# Fitting an antibody Fv to a Spirochaetota HMA domain

The target was an HMA domain-containing protein from Spirochaetota, possibly one domain of a longer chain. The binder was an antibody Fv, numbered here sequentially along each chain.

Target sequence: MITTRIITVKGMHCAGCVRRTEAAATKLPGVSKASADLAGECLSVEFDDASLQAADIVTAVDKLGFQATLN

Starting design: VH: QVQLVQSGAEVKETGESLNISCKVSGNPSDVLELSWVRQMPGNGLEWMGRINLKSGNTNYRPSFQGHVTISADKSTSTAYLQWRSLKASDTAMYYCARQLDDEEFDYDYTDALDIWGQGTMVTVSS VL: EIVMTQSPLTLPVTPGAPASISCRSSQSVVGMRGNSYLDWYLQKPGQSPQLLIYLASKRFSGVPDRFSGSGSGTDFTLKISRVEAEDVGVYYCMQHFDDPDFGQGTRLEIK

Predicted complex (target, then binder):
Amino acid sequence: MITTRIITVKGMHCAGCVRRTEAAATKLPGVSKASADLAGECLSVEFDDASLQAADIVTAVDKLGFQATLN
Amino acid sequence: QVQLVQSGAEVKETGESLNISCKVSGNPSDVLELSWVRQMPGNGLEWMGRINLKSGNTNYRPSFQGHVTISADKSTSTAYLQWRSLKASDTAMYYCARQLDDEEFDYDYTDALDIWGQGTMVTVSS
Amino acid sequence: EIVMTQSPLTLPVTPGAPASISCRSSQSVVGMRGNSYLDWYLQKPGQSPQLLIYLASKRFSGVPDRFSGSGSGTDFTLKISRVEAEDVGVYYCMQHFDDPDFGQGTRLEIK
């Protein structure tokens, strides 16, 4: 099922950070859309929850060196 | 064997519209993002913008914002670069290029451009 | 916008000799994990650009080991241990820490 989750992401400071966060999430199998908000310190991800868990997205973003948490 | 196949050379006049294309062939599912790069005659490379083929997100160099439109058709795995009104200074070679898809490189995402199209020469006469 | 400055702009080299190309960025291109978002490209005469080095020092698949990249922060170097005739062309650095910016290019010539 396609679902949307909003993930808190601390440590993004520039457009490049936003770009890499969106790309890392979008690369994951089952993700169709990812949109990061620099000022809101969050990432909105649309994904198939049968193929991907929200924790996997958190892990991918954490690996970039940011601090991602589920809401 | 991912390949980027661009549309053919164009000869246009100022004020005309233009749409050039970049089709992903081979294994299109391996292409996440495409960039457009301009090379004016006798000059260097200039990144114009990019589109993510999964999300539809675009990102433009400010000097091109509003002058060109980058779009894609997911069903055909084709990206487009479009002008509503060409200027003589748009005379250039235009390349599309994909983001490096190195599966061994999981943790430090890179926007390196590893596969390039053959280029589309656009000539705009006043 | 990050200004990328290459030197020299033209590099005549005797076949078999080493070559070194410098690229300096106007600000740091180092990400949160310490990698430098800096690539090197070669455009041979009449051809599309091709990737040589990414993340400052990682050689792209199929690129001969005579090519090496080094540097961090704002100072980067591409080295060719022994220049061959096929290495003729224009070399570009590109940063992608933010929106990508290319250097102005270094034309490598055989003299």
């Amino acid at each position: 099922m396609i679902t949307t989750r909003i993930i808190t992401v601390k440590g993004m400071h520039c457009a490049g950070c936003v770009r890499r966060t969106e790309a890392a999430a979008t690369k994951l199998p089952g993700v169709s859309k990812a949109s990061a908000d620099l000022a809101g310190e969050c990432l909105s991800v649309e994904f198939d929850d049968a193929s991907l868990q929200a924790a996997d997205i958190v892990t991918a973003v954490d690996k970039l060196g940011f601090q991602a948490t589920l809401n | 064997q991912v390949q980027l196949v661009q549309s053919g050379a164009e000869v246009k006049e100022t004020g005309e519209s233009l749409n050039i294309s970049c089709k992903v062939s081979g294994n299109p599912s391996d292409v996440l993002e495409l960039s457009w790069v301009r090379q004016m005659p006798g000059n260097g490379l200039e990144w114009m913008g990019r589109i993510n083929l999964k999300s539809g997100n675009t990102n433009y160099r400010p000097s091109f914002q509003g002058h060109v439109t980058i779009s894609a058709d997911k069903s055909t795995s084709t990206a487009y670069l479009q002008w509503r009104s060409l200027k003589a200074s748009d005379t250039a070679m235009y390349y599309c290029a994909r983001q490096l898809d190195d599966e061994e490189f999981d943790y430090d995402y890179t926007d390196a451009l590893d596969i390039w199209g053959q280029g589309t020469m656009v000539t705009v006469s006043s | 916008e990050i200004v990328m400055t290459q030197s020299p702009l033209t590099l005549p080299v005797t076949p078999g000799a080493p070559a070194s190309i410098s690229c300096r960025s106007s600000q740091s291109v180092v990400g949160m994990r310490g990698n430098s978002y800096l690539d090197w490209y070669l455009q041979k005469p009449g051809q599309s650009p091709q990737l040589l080095i990414y993340l400052a020092s990682k050689r792209f698949s199929g690129v001969p080991d005579r090519f090496s990249g080094s540097g961090s922060g704002t100072d980067f170097t591409l080295k060719i241990s022994r220049v061959e005739a096929e290495d003729v062309g224009v070399y570009y650095c590109m940063q992608h820490f933010d929106d990508p910016d290319f250097g102005q290019g270094t034309r490598l010539e055989i003299k």

Nothing was measured at the bench: every structure and outcome described here was computed.

The starting Fv lay along the target helix bearing R19, R20, A23 and K27. Heavy-chain E33 and D111 formed salt bridges with target R19, and heavy-chain Y109 rested on target A23. Heavy-chain K54 and N57 hydrogen-bonded to the target backbone beyond the helix. Light-chain Y37, F97 and D98 gathered around target C14, G16 and R20, while light-chain M32 and R33 covered target K63 to F66. Each variant was compared with its parent, the best design up to that point.

## 1. Heavy-chain D108Y

The CDR-H3 mutation D108Y was predicted to be helpful, and the variant became the parent. The aspartate had made no lasting contact, and the tyrosine only grazed target R20. Next door, however, heavy-chain Y109 gained packing against target R20 and A24. The benefit may therefore have been indirect, with the loop settling more closely onto the helix.

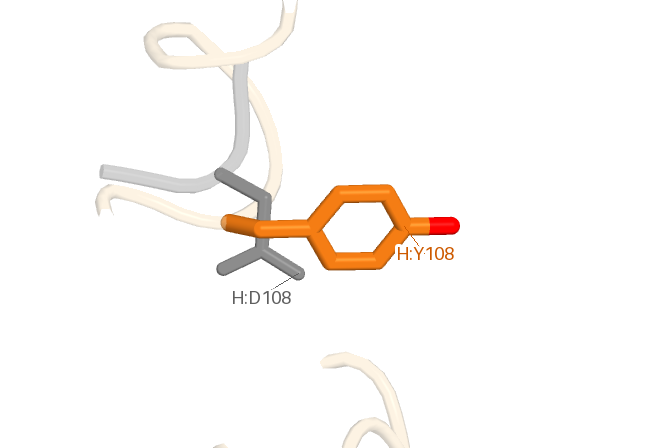
Heavy-chain D108Y, with no target residue near enough to draw; close-ups show old side chains in gray, new ones in orange and target residues in blue. Only one of the repeated predictions is pictured each time, with dashes for its possible hydrogen bonds; the discussion ignores those that don't recur across predictions.

## 2. Heavy-chain S55T and F105E

With S55T in CDR-H2 and F105E in CDR-H3, the modelled interface was about as good as before, and the parent was kept. Threonine packed on target T26, which serine had only brushed. The glutamate gave up the phenylalanine's contact with target K27 and formed no steady salt bridge in return. A gain and a loss may have cancelled, or neither may have mattered much.

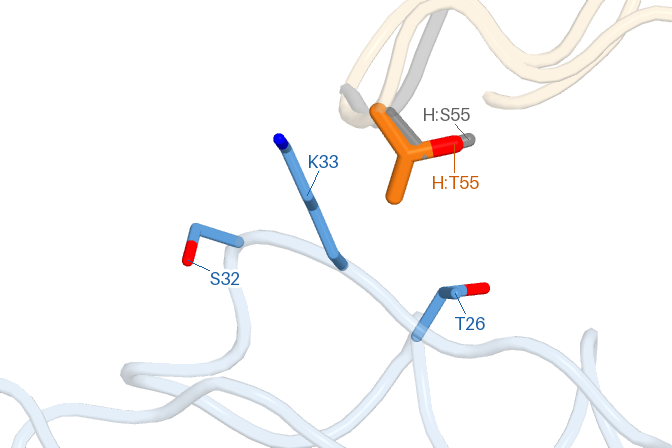
Heavy-chain S55T beside target T26, S32 and K33.

## 3. Heavy-chain D106P and D111E

The CDR-H3 pair D106P and D111E was predicted to be harmless but no advance, so the parent stayed. Proline traded a salt bridge with target K63 for packing on target A60, K63 and L64, while glutamate preserved the bridge to target R19. New contacts appeared elsewhere, but heavy-chain Y109 lost target A24. The bridge to K63 seemed replaceable, at least by nonpolar contact.

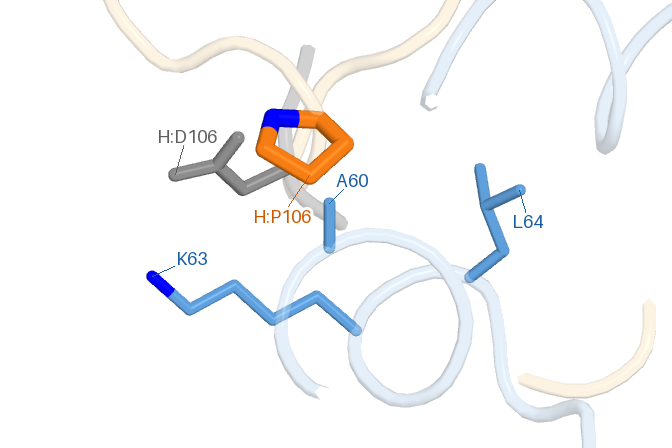
Heavy-chain D106P with target A60, K63 and L64.

## 4. Heavy-chain S55W and D106N

The variant carrying S55W and D106N was expected to be a far weaker binder and was dropped. It could not be placed reliably on the target. Asparagine removed the charge that had paired with target K63, although the proline variant had managed without it. Tryptophan may have been too bulky beside target T26 and S32, but the two effects could not be separated.

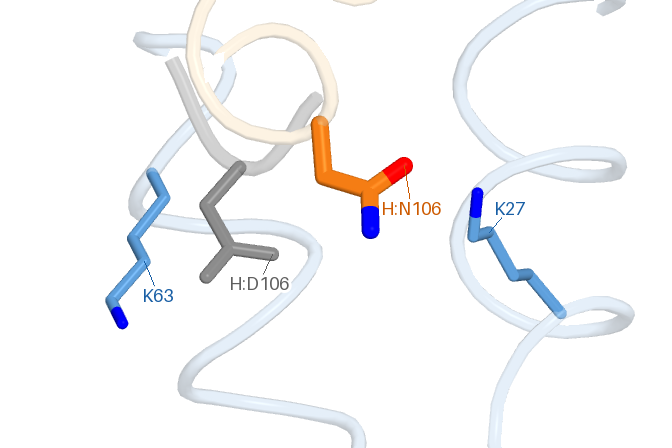
Heavy-chain D106N near target K27 and K63, with the variant laid onto the earlier design's pose.

## 5. Heavy-chain Y109F and D111A

When Y109F and D111A entered CDR-H3 together, the modelled interface improved, and both were carried forward. Phenylalanine kept the tyrosine's packing on target R20, A23 and A24, extended it to K27 and L64, and made a backbone hydrogen bond to R19. A ring without a hydroxyl plausibly suited this patch of methyl groups and aliphatic stems.

Alanine surrendered a salt bridge to target R19, while heavy-chain E33 added packing against that arginine. Heavy-chain L32 also gained target A23, and light-chain D98 gained target C14. This variant alone could not apportion the credit.

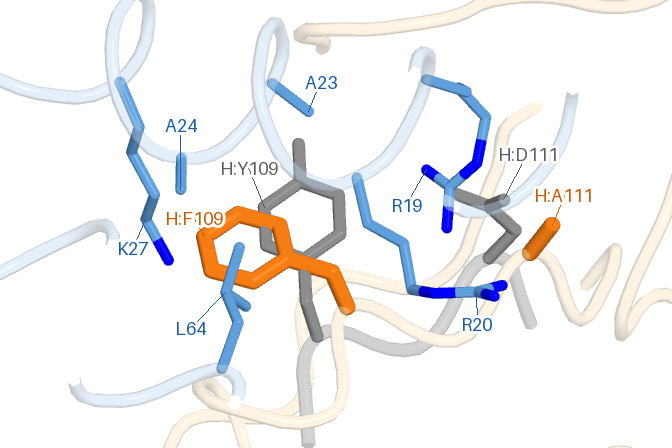
Heavy-chain Y109F and D111A with target R19, R20, A23, A24, K27 and L64.

## 6. Heavy-chain N57I and light-chain H96W

Heavy-chain N57I, combined with light-chain H96W, was expected to hurt badly, and neither was kept. Isoleucine packed on target S35 but could not replace the asparagine's hydrogen bond to the backbone of target A34. In CDR-L3, tryptophan retained the histidine's backbone bond to target R20. Heavy-chain E33 lost its packing on target R19, and heavy-chain F109 its bond to it. Leaving the strand without a polar partner was one plausible cost, and the tryptophan's bulk another.

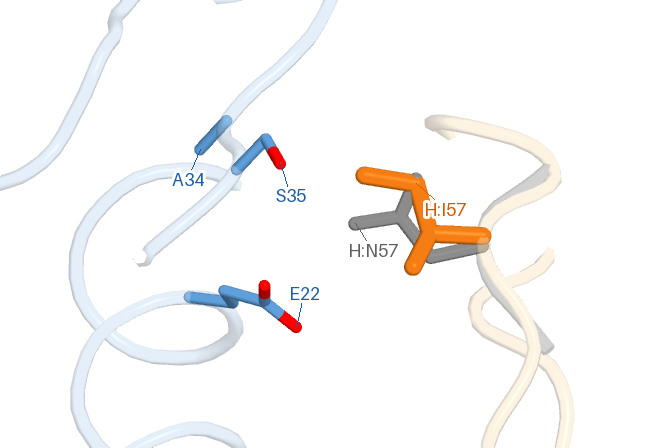
Heavy-chain N57I near target E22, A34 and S35.

## 7. Light-chain D98S

On its own, D98S in CDR-L3 was predicted to be harmful, and the parent stood. Aspartate had packed on target C14 and hydrogen-bonded to the backbone of target A15 and G16. Serine scarcely reached C14 and G16, and heavy-chain L32 lost target K27. The first turn of a helix exposes backbone NH groups, which a carboxylate probably capped better than a short, neutral side chain could.

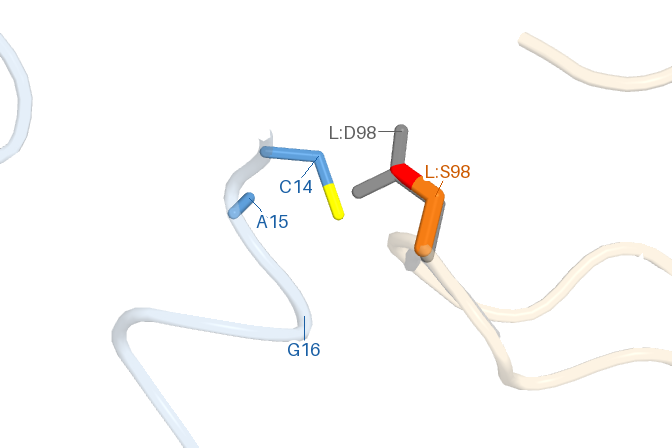
Light-chain D98S at target C14, A15 and G16.

## 8. Heavy-chain R50K and light-chain Y37L

Pairing heavy-chain R50K with light-chain Y37L gave what was expected to be a much weaker binder, which was set aside. No dependable binding pose emerged. In the parent, the CDR-H2 arginine had packed on target R19 despite their like charges, and the CDR-L1 tyrosine had packed on target R20. Both mutations removed a flat group able to lie against an arginine, and either might have been responsible.

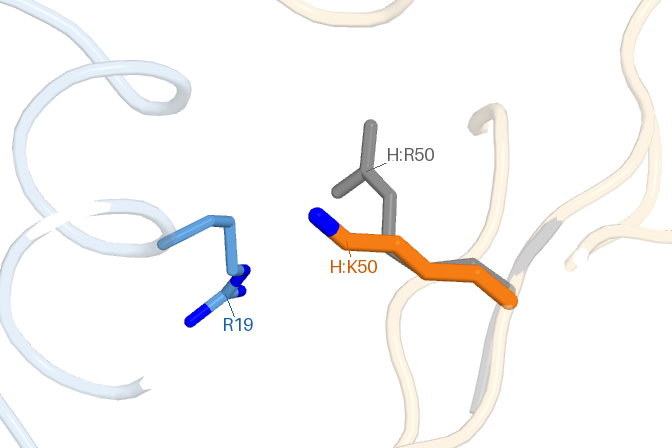
Heavy-chain R50K beside target R19.

## 9. Light-chain Y37F and D98G

With Y37F and D98G, the modelled interface deteriorated, so the parent remained. Phenylalanine still packed on target R20. Glycine lost the contact with target C14 and the hydrogen bonds to the start of the helix, leaving only a faint touch on G16. The resemblance to D98S pointed to the missing aspartate, though the tyrosine's hydroxyl may also have mattered.

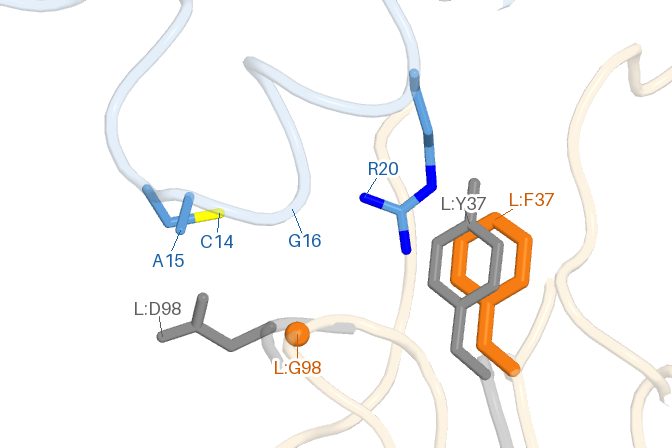
Light-chain D98G and Y37F with target C14, A15, G16 and R20.

## 10. Heavy-chain D101F and Y108M

The CDR-H3 mutations D101F and Y108M were together expected to hurt and were not retained. Phenylalanine packed on target K27 where aspartate had formed a salt bridge. Methionine, like the tyrosine before it, hardly met target R20. The lysine may have preferred a charged partner, or the loop may have depended on the ring at position 108.

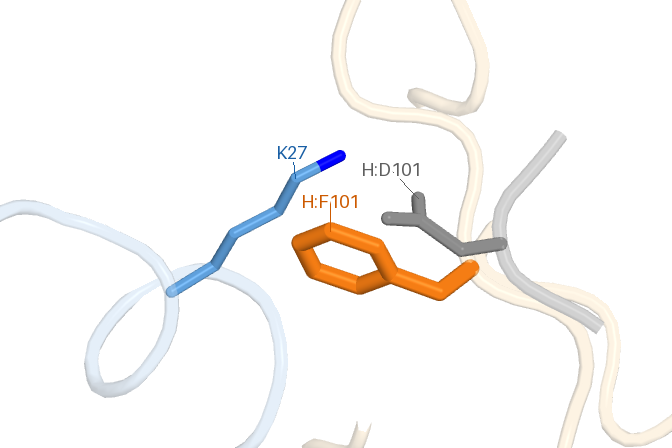
Heavy-chain D101F against target K27.

## 11. Light-chain H96N and F97Y

Changing CDR-L3 by H96N and F97Y gave a variant expected to be a stronger binder, and it became the parent. Both positions kept their backbone hydrogen bonds to target R20, and tyrosine packed on target C14 as phenylalanine had. These unchanged contacts did not explain the gain, and neither mutation was tested alone.

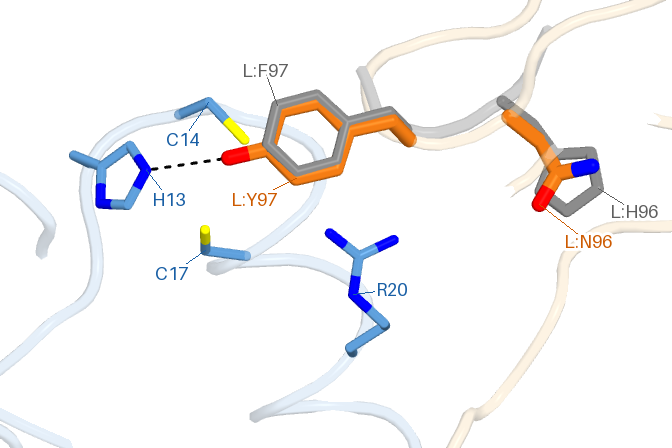
Light-chain F97Y and H96N with target H13, C14, C17 and R20.

## 12. Heavy-chain D106Q and Y108R

Together, D106Q and Y108R were predicted to be very harmful, and the parent was unchanged. Both before and after mutation, position 106 only skimmed target K27 and position 108 only skimmed target R20. Yet heavy-chain L32 lost its packing on target A23, T26 and K27. Removing an acid and adding a base made CDR-H3 more positive, which may have been unfavorable facing a helix rich in arginine and lysine.

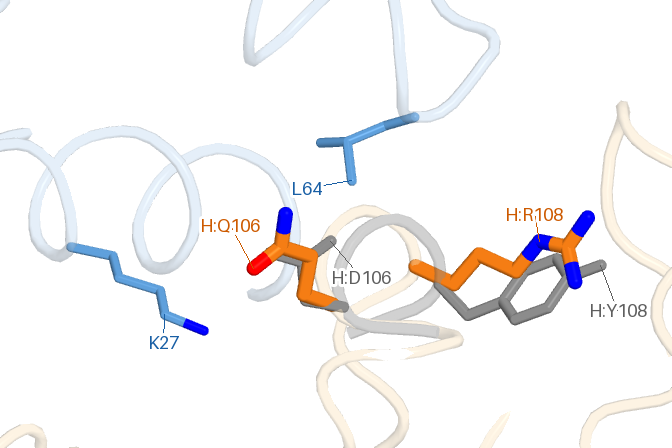
Heavy-chain Y108R and D106Q near target K27 and L64.

## 13. Heavy-chain N52H and F109D

After N52H and F109D were introduced, the modelled interface deteriorated sharply, and the variant was discarded. In CDR-H2, histidine packed on target T26 but lacked the asparagine's hydrogen bond to it. Aspartate made a backbone bond to target R20 in place of R19 and lost all of the ring's packing. Heavy-chain L32 also slipped off target A23 and T26. A small, charged side chain probably fitted the nonpolar patch poorly, though the histidine may have shared the blame.

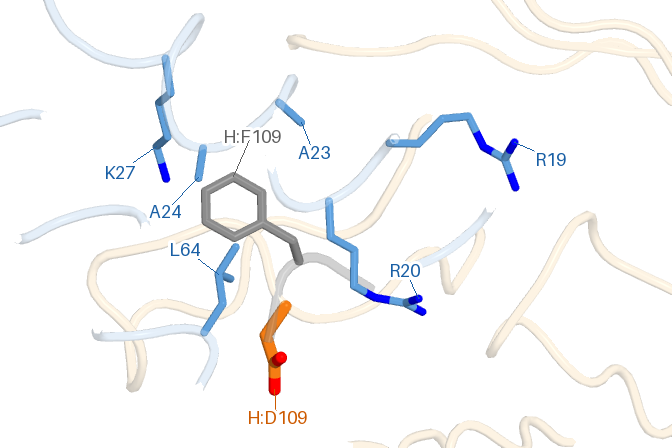
Heavy-chain F109D with target R19, R20, A23, A24, K27 and L64.

## 14. Heavy-chain E33H

The single CDR-H1 mutation E33H was expected to hurt severely and was not adopted. The variant had no trustworthy placement on the target. Glutamate had both packed on target R19 and formed a salt bridge with it, which a mostly neutral histidine could not reproduce. With heavy-chain D111 already gone and heavy-chain R50 close by, this acid was probably needed to balance the local positive charge.

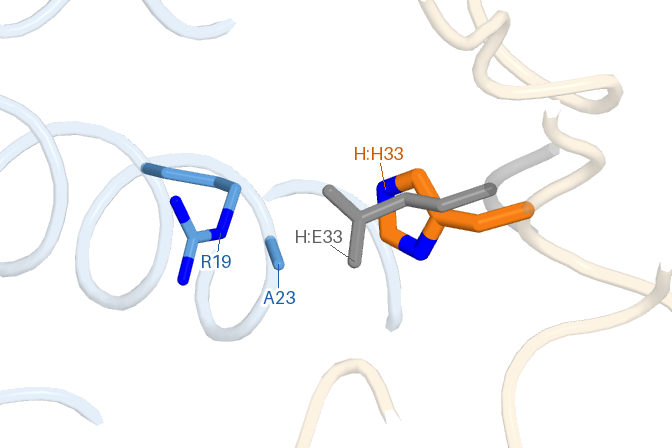
Heavy-chain E33H beside target R19 and A23.

## 15. Heavy-chain Y107F and light-chain Y37W

A far weaker binder was expected from heavy-chain Y107F with light-chain Y37W, so the parent was retained. Position 107 in CDR-H3 stayed at the fringe, near target L64. Tryptophan still packed on target R20, and light-chain N96 gained a hydrogen bond to it, but heavy-chain F109 lost its packing there. The larger ring may have disturbed an arginine shared by both chains, although it was not tested separately.

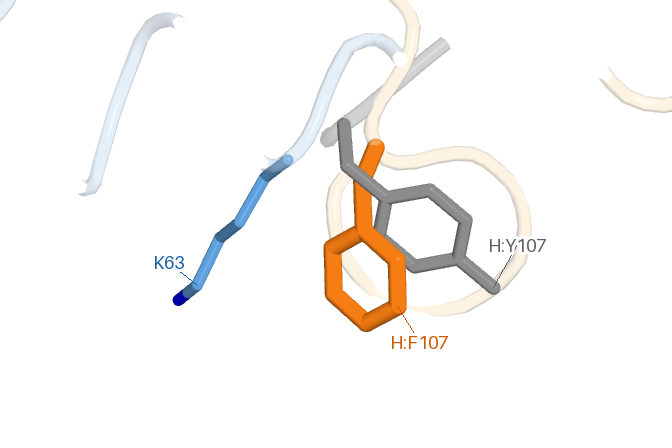
Heavy-chain Y107F near target K63.

## 16. Heavy-chain F109Y

Restoring tyrosine through F109Y was predicted to be harmful, and phenylalanine stayed. The tyrosine made the same contacts, but heavy-chain L32 lost target A23 and T26, and heavy-chain N52 lost its hydrogen bond to T26. Accommodating the hydroxyl may have shifted the neighboring loops. This isolated change supported a role for phenylalanine in the gain of variant 5.

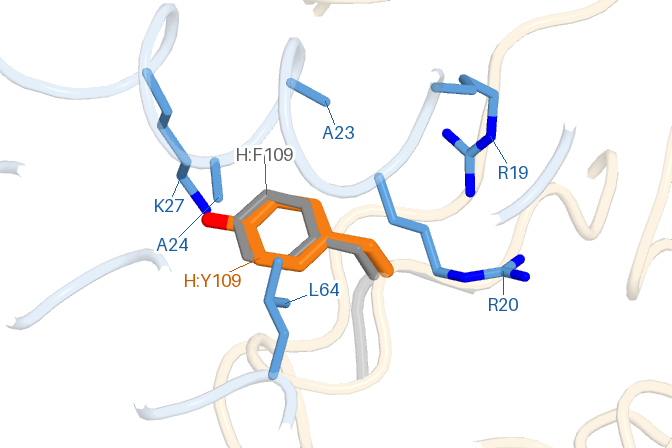
Heavy-chain F109Y with target R19, R20, A23, A24, K27 and L64.

## 17. Heavy-chain R50G and light-chain D99T

Heavy-chain R50G with light-chain D99T was expected neither to help nor to hurt appreciably, and the parent was kept. Glycine removed both the packing on target R19 and the like-charge encounter, perhaps an even trade. The CDR-L3 threonine, like the aspartate, only grazed target A15. Heavy-chain L32 and N52 lost the same contacts as in variant 16, so those losses were not always decisive. That R50 could be spared cast more suspicion on light-chain Y37L in variant 8, without clearing the lysine.

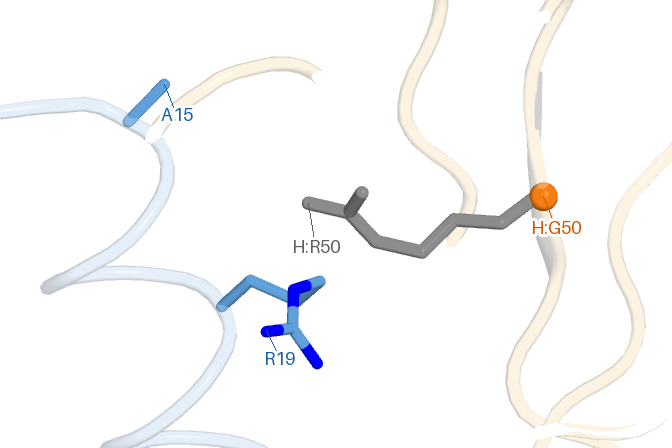
Heavy-chain R50G near target A15 and R19.

## What the target wants from a binder

The best design was variant 11, carrying heavy-chain D108Y, Y109F and D111A with light-chain H96N and F97Y. It was expected to be a far stronger binder than the starting Fv, and its interface was predicted with confidence.

Final design: VH: QVQLVQSGAEVKETGESLNISCKVSGNPSDVLELSWVRQMPGNGLEWMGRINLKSGNTNYRPSFQGHVTISADKSTSTAYLQWRSLKASDTAMYYCARQLDDEEFDYYFTAALDIWGQGTMVTVSS VL: EIVMTQSPLTLPVTPGAPASISCRSSQSVVGMRGNSYLDWYLQKPGQSPQLLIYLASKRFSGVPDRFSGSGSGTDFTLKISRVEAEDVGVYYCMQNYDDPDFGQGTRLEIK

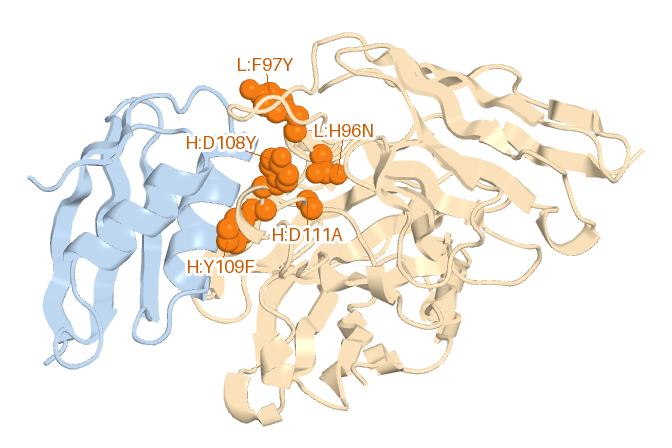
The final complex, with the target pale blue, the binder pale orange and side chains that differ from the start as orange spheres.

The predictions favored an acid at heavy-chain 33 for target R19, aspartate at light-chain 98 for the start of the helix, and phenylalanine at heavy-chain 109 for the patch around target A23, A24 and L64. Tyrosine was preferred to aspartate at heavy-chain 108, despite little direct contact.

On the weaker evidence of paired mutations, they also favored heavy-chain D101 opposite target K27, asparagines at heavy-chain 52 and 57 for target T26 and A34, and light-chain Y37, N96 and Y97 around target R20 and C14. Heavy-chain L32 and K54 and light-chain M32 and R33 held the margins throughout the successive parents but were never varied.

The predictions argued against removing the acids at heavy-chain 33 and light-chain 98, or putting a hydroxyl or charge at heavy-chain 109. More tentatively, they disfavored extra positive charge in CDR-H3 and tryptophan at heavy-chain 55 or light-chain 37 and 96.